# Nanobody mutations against a gamma-butyrobetaine hydroxylase-like domain

The target is a gamma-butyrobetaine hydroxylase-like N-terminal domain-containing protein from Pseudomonadota.

Target sequence: MNTPSLTELRLERARRVLVCEFADGQSFELDCEYLRTHSPSAEVRGHGLSEPKLLTGKQQVNIEAIEPIGSYAVALRFDDGHDTGIYAWDFLYRLGRDMETNKRRYRERLAEAGLLEG

Starting nanobody, numbered sequentially: QVQLQESGGGLVQAGGSLRLSCAASGYISSDDPMGWYRQAPGKEREFVAAIVGRRIKIMADSVKGRFTISRDNAKNTVYLQMNSLKPEDTAVYYCAAQRDSYSRTFDYWGQGTQVTVSS

Backbone model:
């Protein structure tokens, strides 16, 4: 595994952002909508799908709680009731690294489904 | 079984510092998460900070820049250094530990130590 080590997580609830700092000096600000719509949970990514399920209406979600899972991950509990996502350090790094591509694809999927707002 | 004992609480003036300690008895791995929560009167318990493995820190934004979490694995002890204390930091501070890697919550809790910050 070549993903840099995580050094700090910081939950900034007022900004709806999880700040993730890694040993390579990268600092990613992962907003809660992005984390929620790209959750690693089987509810979102299971059942043989090539992409996450297309979730809408998550612009205002926030993280209520952050719980370590062993030495390798955190569980994030969102205020919409979603709490089954276990975000491993390497998954958080990939979300940060690929954020612009993933957000662009998410917007494309909304547009293709006729759900894109403005 | 794991038992957690907090110490270091007390009364301090605003702007002051305190260092909380949490000694764990029983088996707990240096990889197991340990951390701190606090509860002010009439409020829900609030996450403060956790340390995972040797040096991964998880911090609440309300204490960033003021509190530092650290761990002495040889003593099985976690510390919370609290600087620039404010009256809003007044609470009972609880140490917590997780031992089951399949657990989604902290499994072990201390009895708590009172921190009171006077203005």
């Amino acid at each position: 595994m070549n993903t840099p080590s995580l050094t700090e997580l910081r939950l900034e609830r007022a900004r709806r952002v999880l700040v993730c700092e890694f040993a390579d000096g990268q600092s990613f600000e992962l907003d809660c909508e992005y984390l929620r719509t790209h959750s690693p949970s089987a509810e979102v990514r299971g059942h043989g799908l090539s992409e996450p399920k297309l979730l809408t209406g998550k612009q205002q979600v926030n993280i209520e709680a952050i719980e370590p899972i062993g030495s390798y991950a955190v569980a994030l509990r969102f205020d919409d009731g979603h709490d089954t996502g276990i975000y491993a350090w390497d998954f958080l790094y990939r979300l940060g690294r690929d954020m612009e591509t993933n957000k662009r694809r998410y917007r494309e999927r909304l547009a293709e489904a006729g759900l894109l707002e403005g | 079984q794991v038992q957690l004992q907090e110490s270091g609480g007390g009364l301090v003036q605003a702007g002051g510092s305190l260092r909380l300690s949490c000694a764990a008895s029983g088996y707990i791995s240096s990889d197991d998460p340990m951390g701190w929560y606090r509860q002010a009167p009439g409020k829900e318990r609030e996450f403060v900070a956790a340390i995972v493995g040797r040096r991964i820190k998880i911090m609440a934004d309300s204490v960033k820049g003021r509190f530092t979490i650290s761990r002495d694995n040889a003593k099985n002890t976690v510390y919370l250094q609290m600087n620039s204390l404010k009256p809003e930091d007044t609470a009972v501070y609880y140490c917590a530990a997780q031992r089951d890697s399949y657990s989604r919550t902290f499994d072990y809790w201390g009895q708590g130590t009172q921190v009171t910050v006077s203005s």

All structures and binding outcomes here are computed predictions, and none has been measured.

## Step 1: lysine 57 to asparagine

Does this variant outperform the starting nanobody? Prediction: no, it underperforms.

Lys57, in the binder's CDR2 loop, forms backbone hydrogen bonds with target Thr7 and Leu9. Asparagine could make the same bonds, yet the variant has no reliable pose, suggesting that side-chain length or charge matters. The starting design remains the incumbent, the best so far.

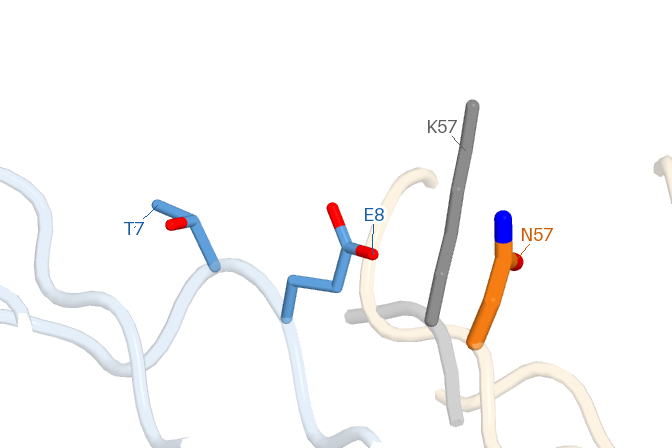
Lysine 57 to asparagine near target Thr7 and Glu8, with the old side chain gray, the new one orange and the target's residues blue. Here and below, any dashes link polar atoms that lie close in one sampled model; a bond that most other predictions lack is treated as absent in the text.

## Step 2: valine 52 to asparagine

Does this mutation leave binding unchanged? Prediction: no, binding goes down.

Val52 in CDR2 rests against target Pro68 and Ser71. With asparagine, the binder's placement becomes uncertain. The longer, polar amide may fit this spot poorly.

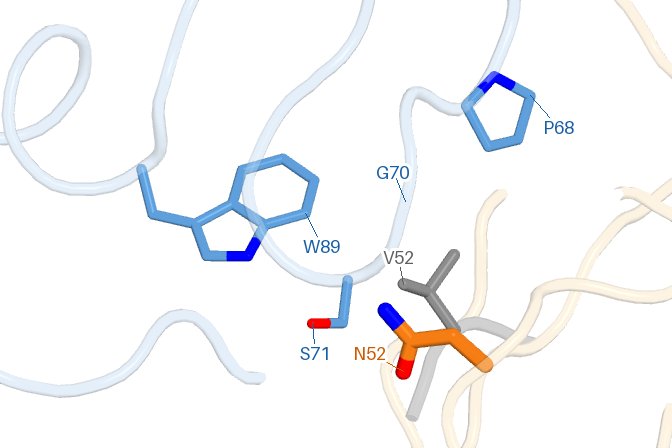
Valine 52 to asparagine, with target Pro68, Gly70, Ser71 and Trp89.

## Step 3: phenylalanine 106 to serine

Is this mutation beneficial, detrimental or neutral? Prediction: neutral.

Phe106 in CDR3 lies against target Pro68, whereas serine makes no lasting contact. Binder Val52 also loses Pro68, and binder Arg104 loses target Ile69. Binder Ile58 now reaches Pro68, which may compensate. The incumbent stays.

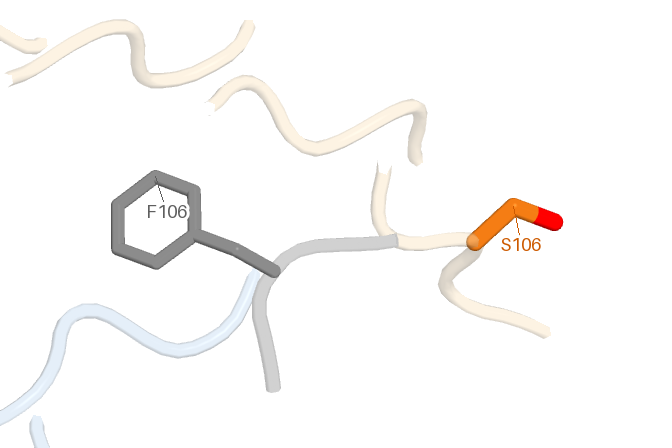
Phenylalanine 106 to serine, with the old binder laid onto the new pose.

## Step 4: isoleucine 58 to proline

Does binding rise after this mutation? Prediction: no, it falls sharply.

Ile58 in CDR2 packs against hydrophobic target Leu9 and Ile66, while its neighbors pair with the target's backbone. The variant has no dependable pose. Proline lacks a backbone NH and restricts the chain's shape, so it probably disrupts both packing and pairing.

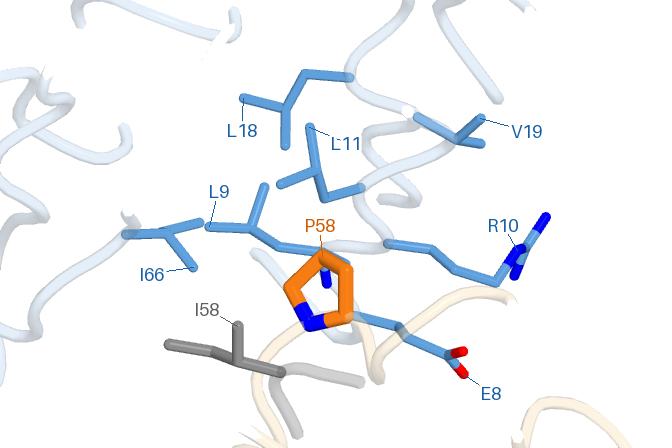
Isoleucine 58 to proline, laid onto the earlier pose, with target residues including Leu9, Leu11 and Ile66.

## Step 5: serine 103 to methionine and arginine 104 to tyrosine

Does this variant outperform the incumbent? Prediction: no, they perform alike.

In CDR3, Ser103 only grazes target Pro68 and Ile69, and methionine finds no steady partner. Tyr104 keeps arginine's contact with Ile69 but loses its hydrogen bond to the backbone of target Asp83, while binder Phe106 gains target Glu67. These changes may offset one another, and neither mutation is kept.

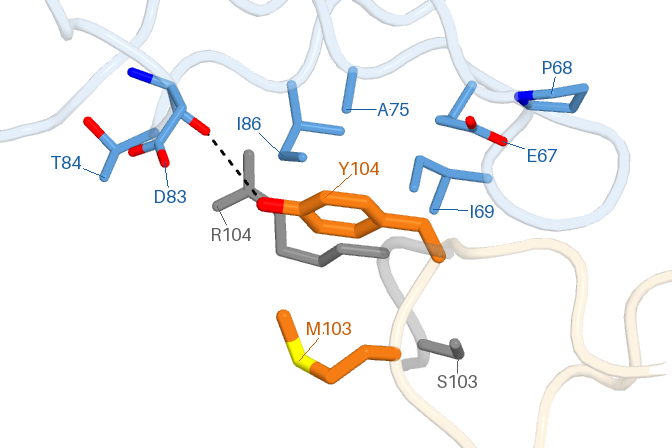
Serine 103 to methionine and arginine 104 to tyrosine, with target residues including Pro68, Ile69 and Asp83.

## Step 6: arginine 55 to aspartate and lysine 57 to arginine

Do these mutations leave binding unchanged? Prediction: no, binding goes up.

Binder Arg57 preserves the backbone bonds to target Thr7 and Leu9, and adds packing and a salt bridge with target Glu8. Position 55, also in CDR2, only brushes Thr7 before and after. The new charge pair is a plausible cause, but neither mutation is tested alone. Both enter the incumbent.

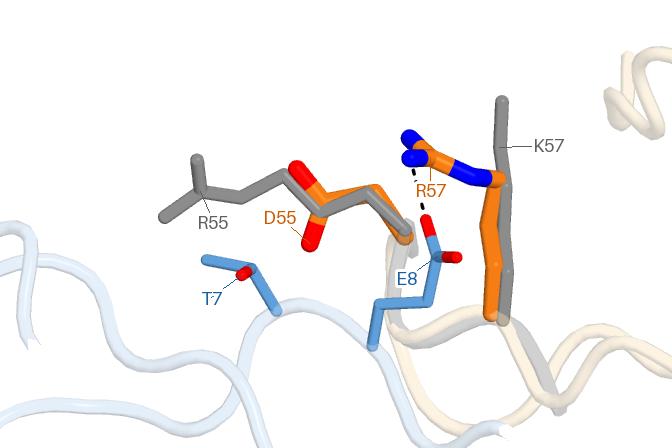
Arginine 55 to aspartate and lysine 57 to arginine, with target Thr7 and Glu8.

## Step 7: valine 52 to tryptophan

Is this mutation beneficial, detrimental or neutral? Prediction: strongly detrimental.

The incumbent's Val52 sits against target Pro68 and Trp89. With tryptophan, no convincing complex emerges, probably because its double ring needs more room than this site offers.

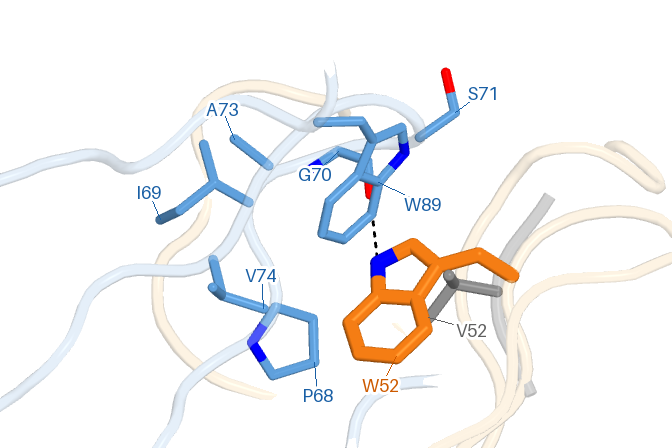
Valine 52 to tryptophan, with target residues including Pro68, Val74 and Trp89.

## Step 8: arginine 57 to tyrosine and serine 101 to methionine

Does binding rise after these mutations? Prediction: no, it falls steeply.

Tyrosine cannot reproduce binder Arg57's salt bridge with target Glu8. In CDR3, Ser101 shares a backbone hydrogen bond with target Gly70. The variant cannot be placed reliably. The lost charge is a reasonable suspect, though either mutation could be responsible.

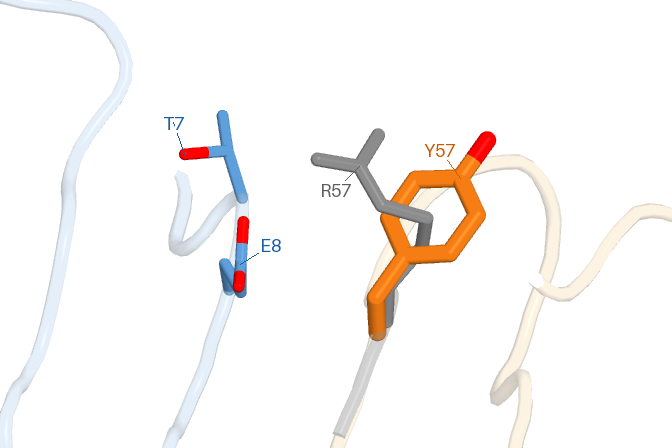
Arginine 57 to tyrosine, with target Thr7 and Glu8.

## Step 9: valine 52 to serine

Does this variant outperform the incumbent? Prediction: no, they perform alike.

Serine trades valine's packing against target Pro68 and Trp89 for a hydrogen bond to the backbone of target Gly70, and binder Ile58 picks up Pro68. The site apparently tolerates polarity when the side chain is small. Valine stays.

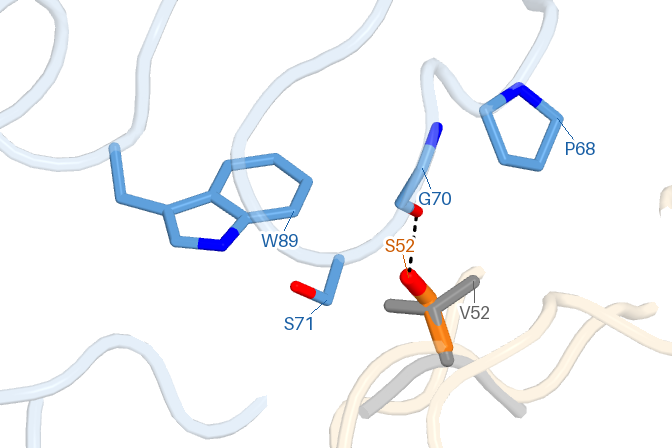
Valine 52 to serine, with target Pro68, Gly70, Ser71 and Trp89.

## Step 10: serine 101 to aspartate

Does this mutation leave binding unchanged? Prediction: yes, essentially unchanged.

Binder Asp101 gives up the backbone bond to target Gly70 and finds no stable replacement, so that bond seems dispensable. The incumbent stands.

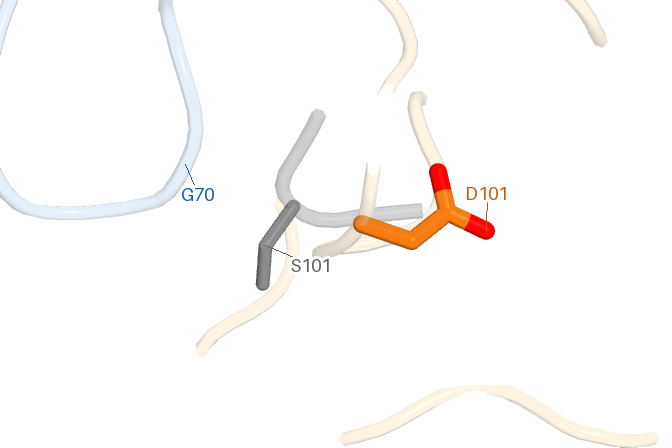
Serine 101 to aspartate, with target Gly70.

## Step 11: aspartate 55 to glycine and arginine 57 to asparagine

Is this pair beneficial, detrimental or neutral? Prediction: strongly detrimental.

Binder Asp55 hardly meets target Thr7, while Arg57 pairs its charge with target Glu8. Replacing both leaves no trustworthy pose. Asparagine's poor showing in step 1 points toward position 57, although flexible glycine may also loosen the loop.

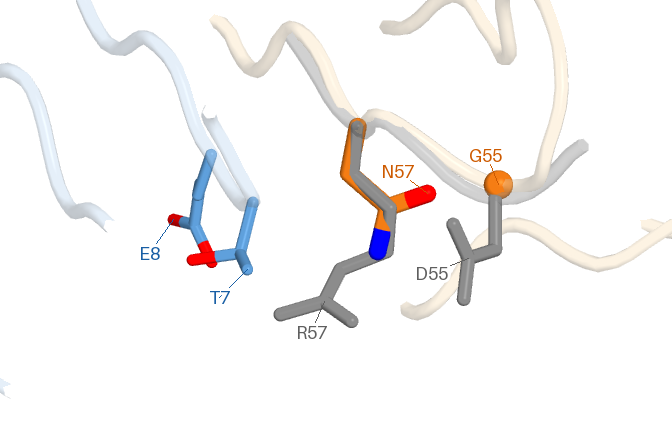
Aspartate 55 to glycine and arginine 57 to asparagine, with target Thr7 and Glu8.

## Step 12: aspartate 55 to glycine and phenylalanine 106 to valine

Does binding rise after these mutations? Prediction: no, it falls.

Binder Gly55 still skims target Thr7, but Val106 loses target Pro68, and binder Gln98 and Ser101 lose their hydrogen bonds to target Gly70. New packing, of binder Phe47 against target Ile66 and binder Ile58 against Pro68, apparently fails to compensate. The two mutations' effects cannot be separated.

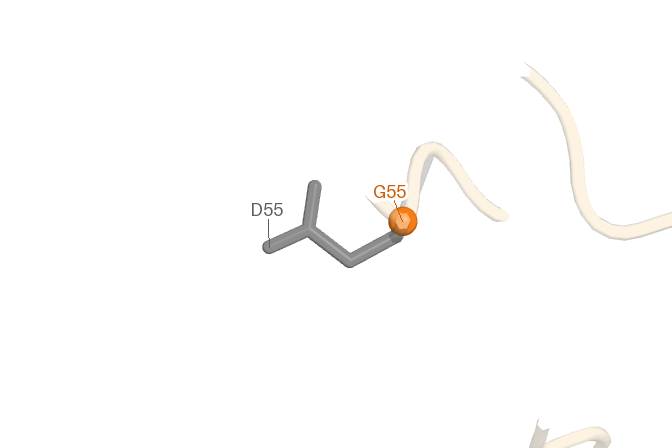
Aspartate 55 to glycine in close-up.

## Step 13: isoleucine 56 to tyrosine

Does this variant outperform the incumbent? Prediction: no, it underperforms by a wide margin.

Ile56 in CDR2 nestles against target Leu6 and Trp89. Tyrosine leaves the complex poorly defined, suggesting that this hydrophobic patch suits a compact aliphatic group better than a long ring with a polar tip.

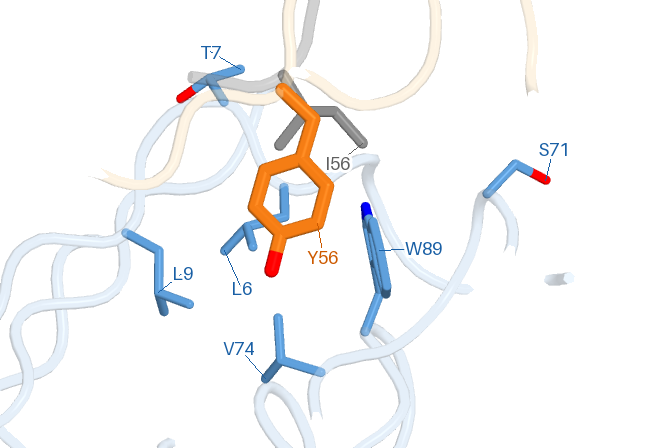
Isoleucine 56 to tyrosine, with target residues including Leu6, Leu9 and Trp89.

## Step 14: glycine 53 to histidine

Does this mutation leave binding unchanged? Prediction: no, binding goes down.

Either residue at this CDR2 position makes only glancing contact with target Ser71. Binder Ser101 loses its bond to target Gly70, but that loss is tolerated in step 10, so the contacts do not explain the decline.

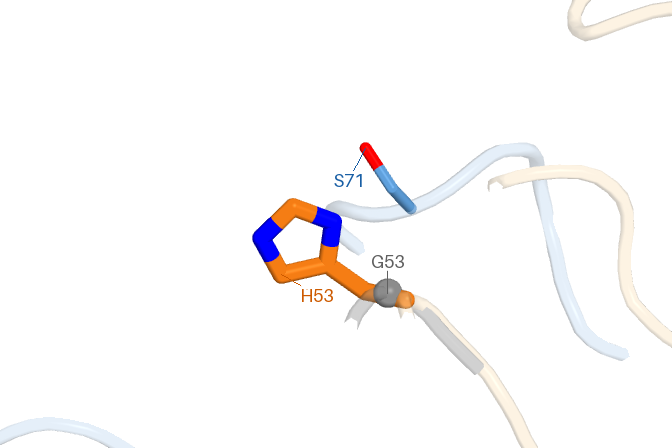
Glycine 53 to histidine, with target Ser71.

## Step 15: serine 101 to proline

Is this mutation beneficial, detrimental or neutral? Prediction: beneficial.

Binder Pro101 only lightly touches target Ile69 and Gly70, without serine's backbone bond. The contacts do not account for the gain, though proline may stiffen CDR3 in a useful shape. It joins the incumbent.

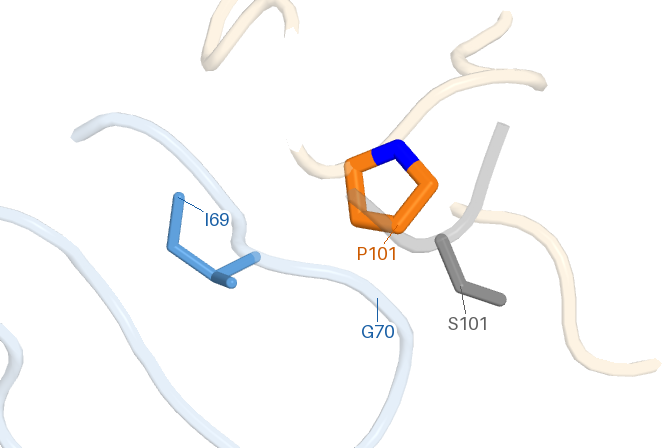
Serine 101 to proline, with target Ile69 and Gly70.

## Step 16: phenylalanine 106 to tyrosine

Does binding rise after this mutation? Prediction: no, it falls.

Both rings lie against target Pro68, so the contacts offer no clear reason. Tyrosine's hydroxyl may be costly to accommodate without a hydrogen-bond partner on the target.

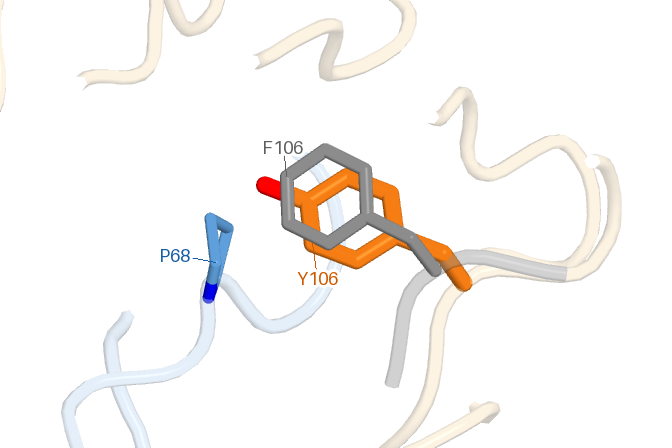
Phenylalanine 106 to tyrosine, with target Pro68.

## Step 17: phenylalanine 106 to leucine

Does this variant outperform the incumbent? Prediction: no, it falls far short.

Leucine loses target Pro68 and merely grazes target Glu67, while binder Arg104 loses target Ile69. A flat ring may suit Pro68, but serine sheds similar contacts harmlessly in step 3. The cost may therefore depend on the replacement's shape or on the rest of the binder.

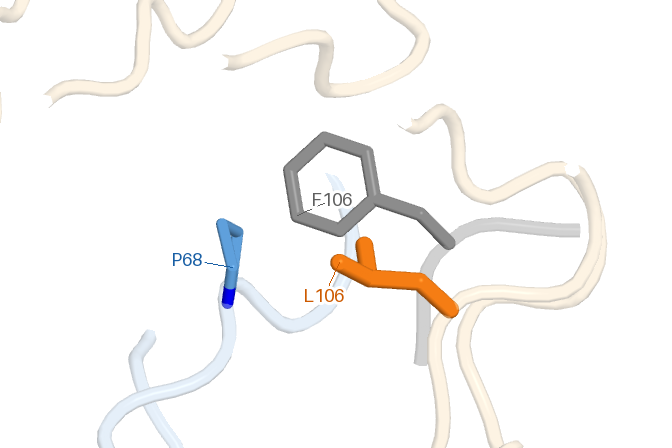
Phenylalanine 106 to leucine, with target Pro68.

## Step 18: methionine 59 to tyrosine

Does this mutation leave binding unchanged? Prediction: no, binding goes up.

Like methionine, Tyr59 in CDR2 rests on target Glu8 and forms backbone bonds with target Leu9 and Leu11. The differences lie elsewhere. In the binder's framework, Tyr37 gains a hydrogen bond to target Glu67, and Phe47 settles against target Ile66 and Pro68.

Meanwhile, packing is lost between binder Pro33 and target Pro68 and between binder Arg57 and target Glu8, as is binder Asp61's backbone bond to target Leu11. Tyrosine may shift the nanobody into a better overall fit. This variant becomes the incumbent.

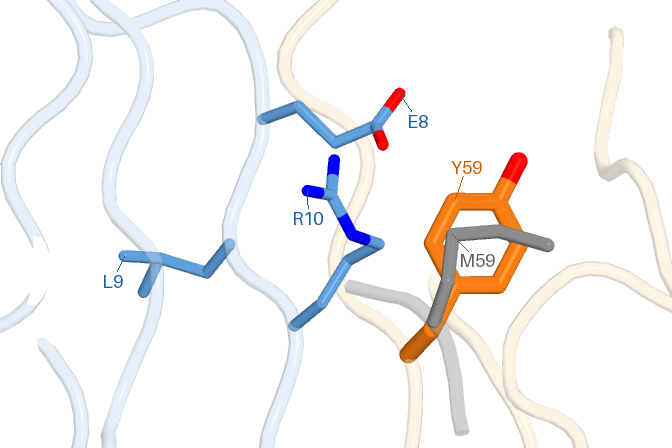
Methionine 59 to tyrosine, with target Glu8, Leu9 and Arg10.

## Step 19: phenylalanine 106 to tyrosine, alongside Tyr59

In the new incumbent, is this mutation beneficial, detrimental or neutral? Prediction: detrimental.

Unlike phenylalanine, tyrosine now scarcely reaches target Pro68, and binder Ile58 loses target Val74 and Trp89. Binder Asp61 and Arg104 gain hydrogen bonds to the backbones of target Leu11 and Asp83, respectively, but the lost packing seems to matter more.

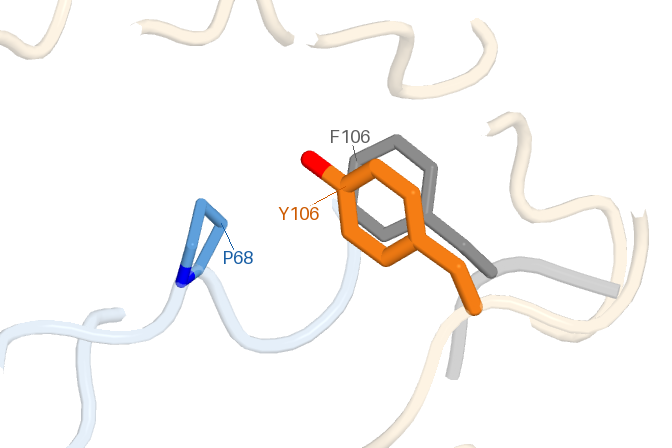
Phenylalanine 106 to tyrosine beside target Pro68.

## The resulting design

The best design is the step 18 variant, which carries Asp55, Arg57, Tyr59 and Pro101 and is predicted to bind far better than the start.

Final sequence: QVQLQESGGGLVQAGGSLRLSCAASGYISSDDPMGWYRQAPGKEREFVAAIVGRDIRIYADSVKGRFTISRDNAKNTVYLQMNSLKPEDTAVYYCAAQRDPYSRTFDYWGQGTQVTVSS

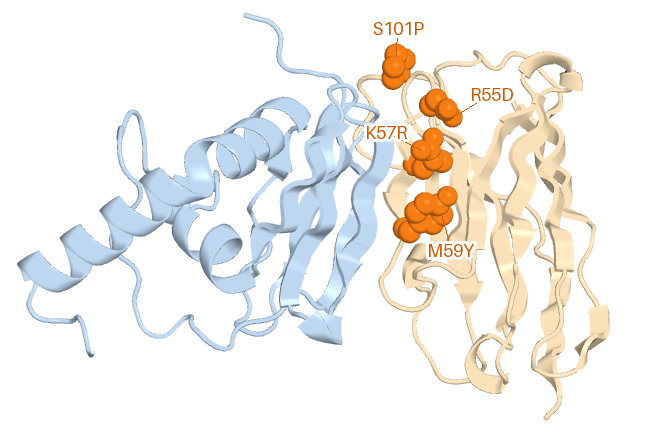
The final complex, with the target pale blue, the binder pale orange and side chains that differ from the start as orange spheres.

## What this target wants from a binder

The predictions favor a CDR2 whose positions 57 and 59 pair with the backbone of target Thr7, Leu9 and Leu11. Tyrosine is preferred to methionine at 59. At 57, a long, positive side chain fares best, particularly arginine together with Asp55, although its salt bridge to target Glu8 is absent from the final model.

Hydrophobic packing supports that pairing. The models favor binder Ile56 against target Leu6 and Trp89, and binder Ile58 against target Leu9, Pro68, Val74 and Trp89. Nearby binder positions do best when small, with valine or serine at 52 and glycine at 53.

The target's stretch from Ile66 to Tyr72 meets framework Tyr37 and Phe47 along with CDR3, where the predictions favor proline at 101 and phenylalanine at 106.

In the binder, they argue against proline at 58, tyrosine at 56, asparagine or tryptophan at 52, histidine at 53 and losing the charge at 57. Tyrosine and leucine at 106 are also disfavored, however conservative those swaps look.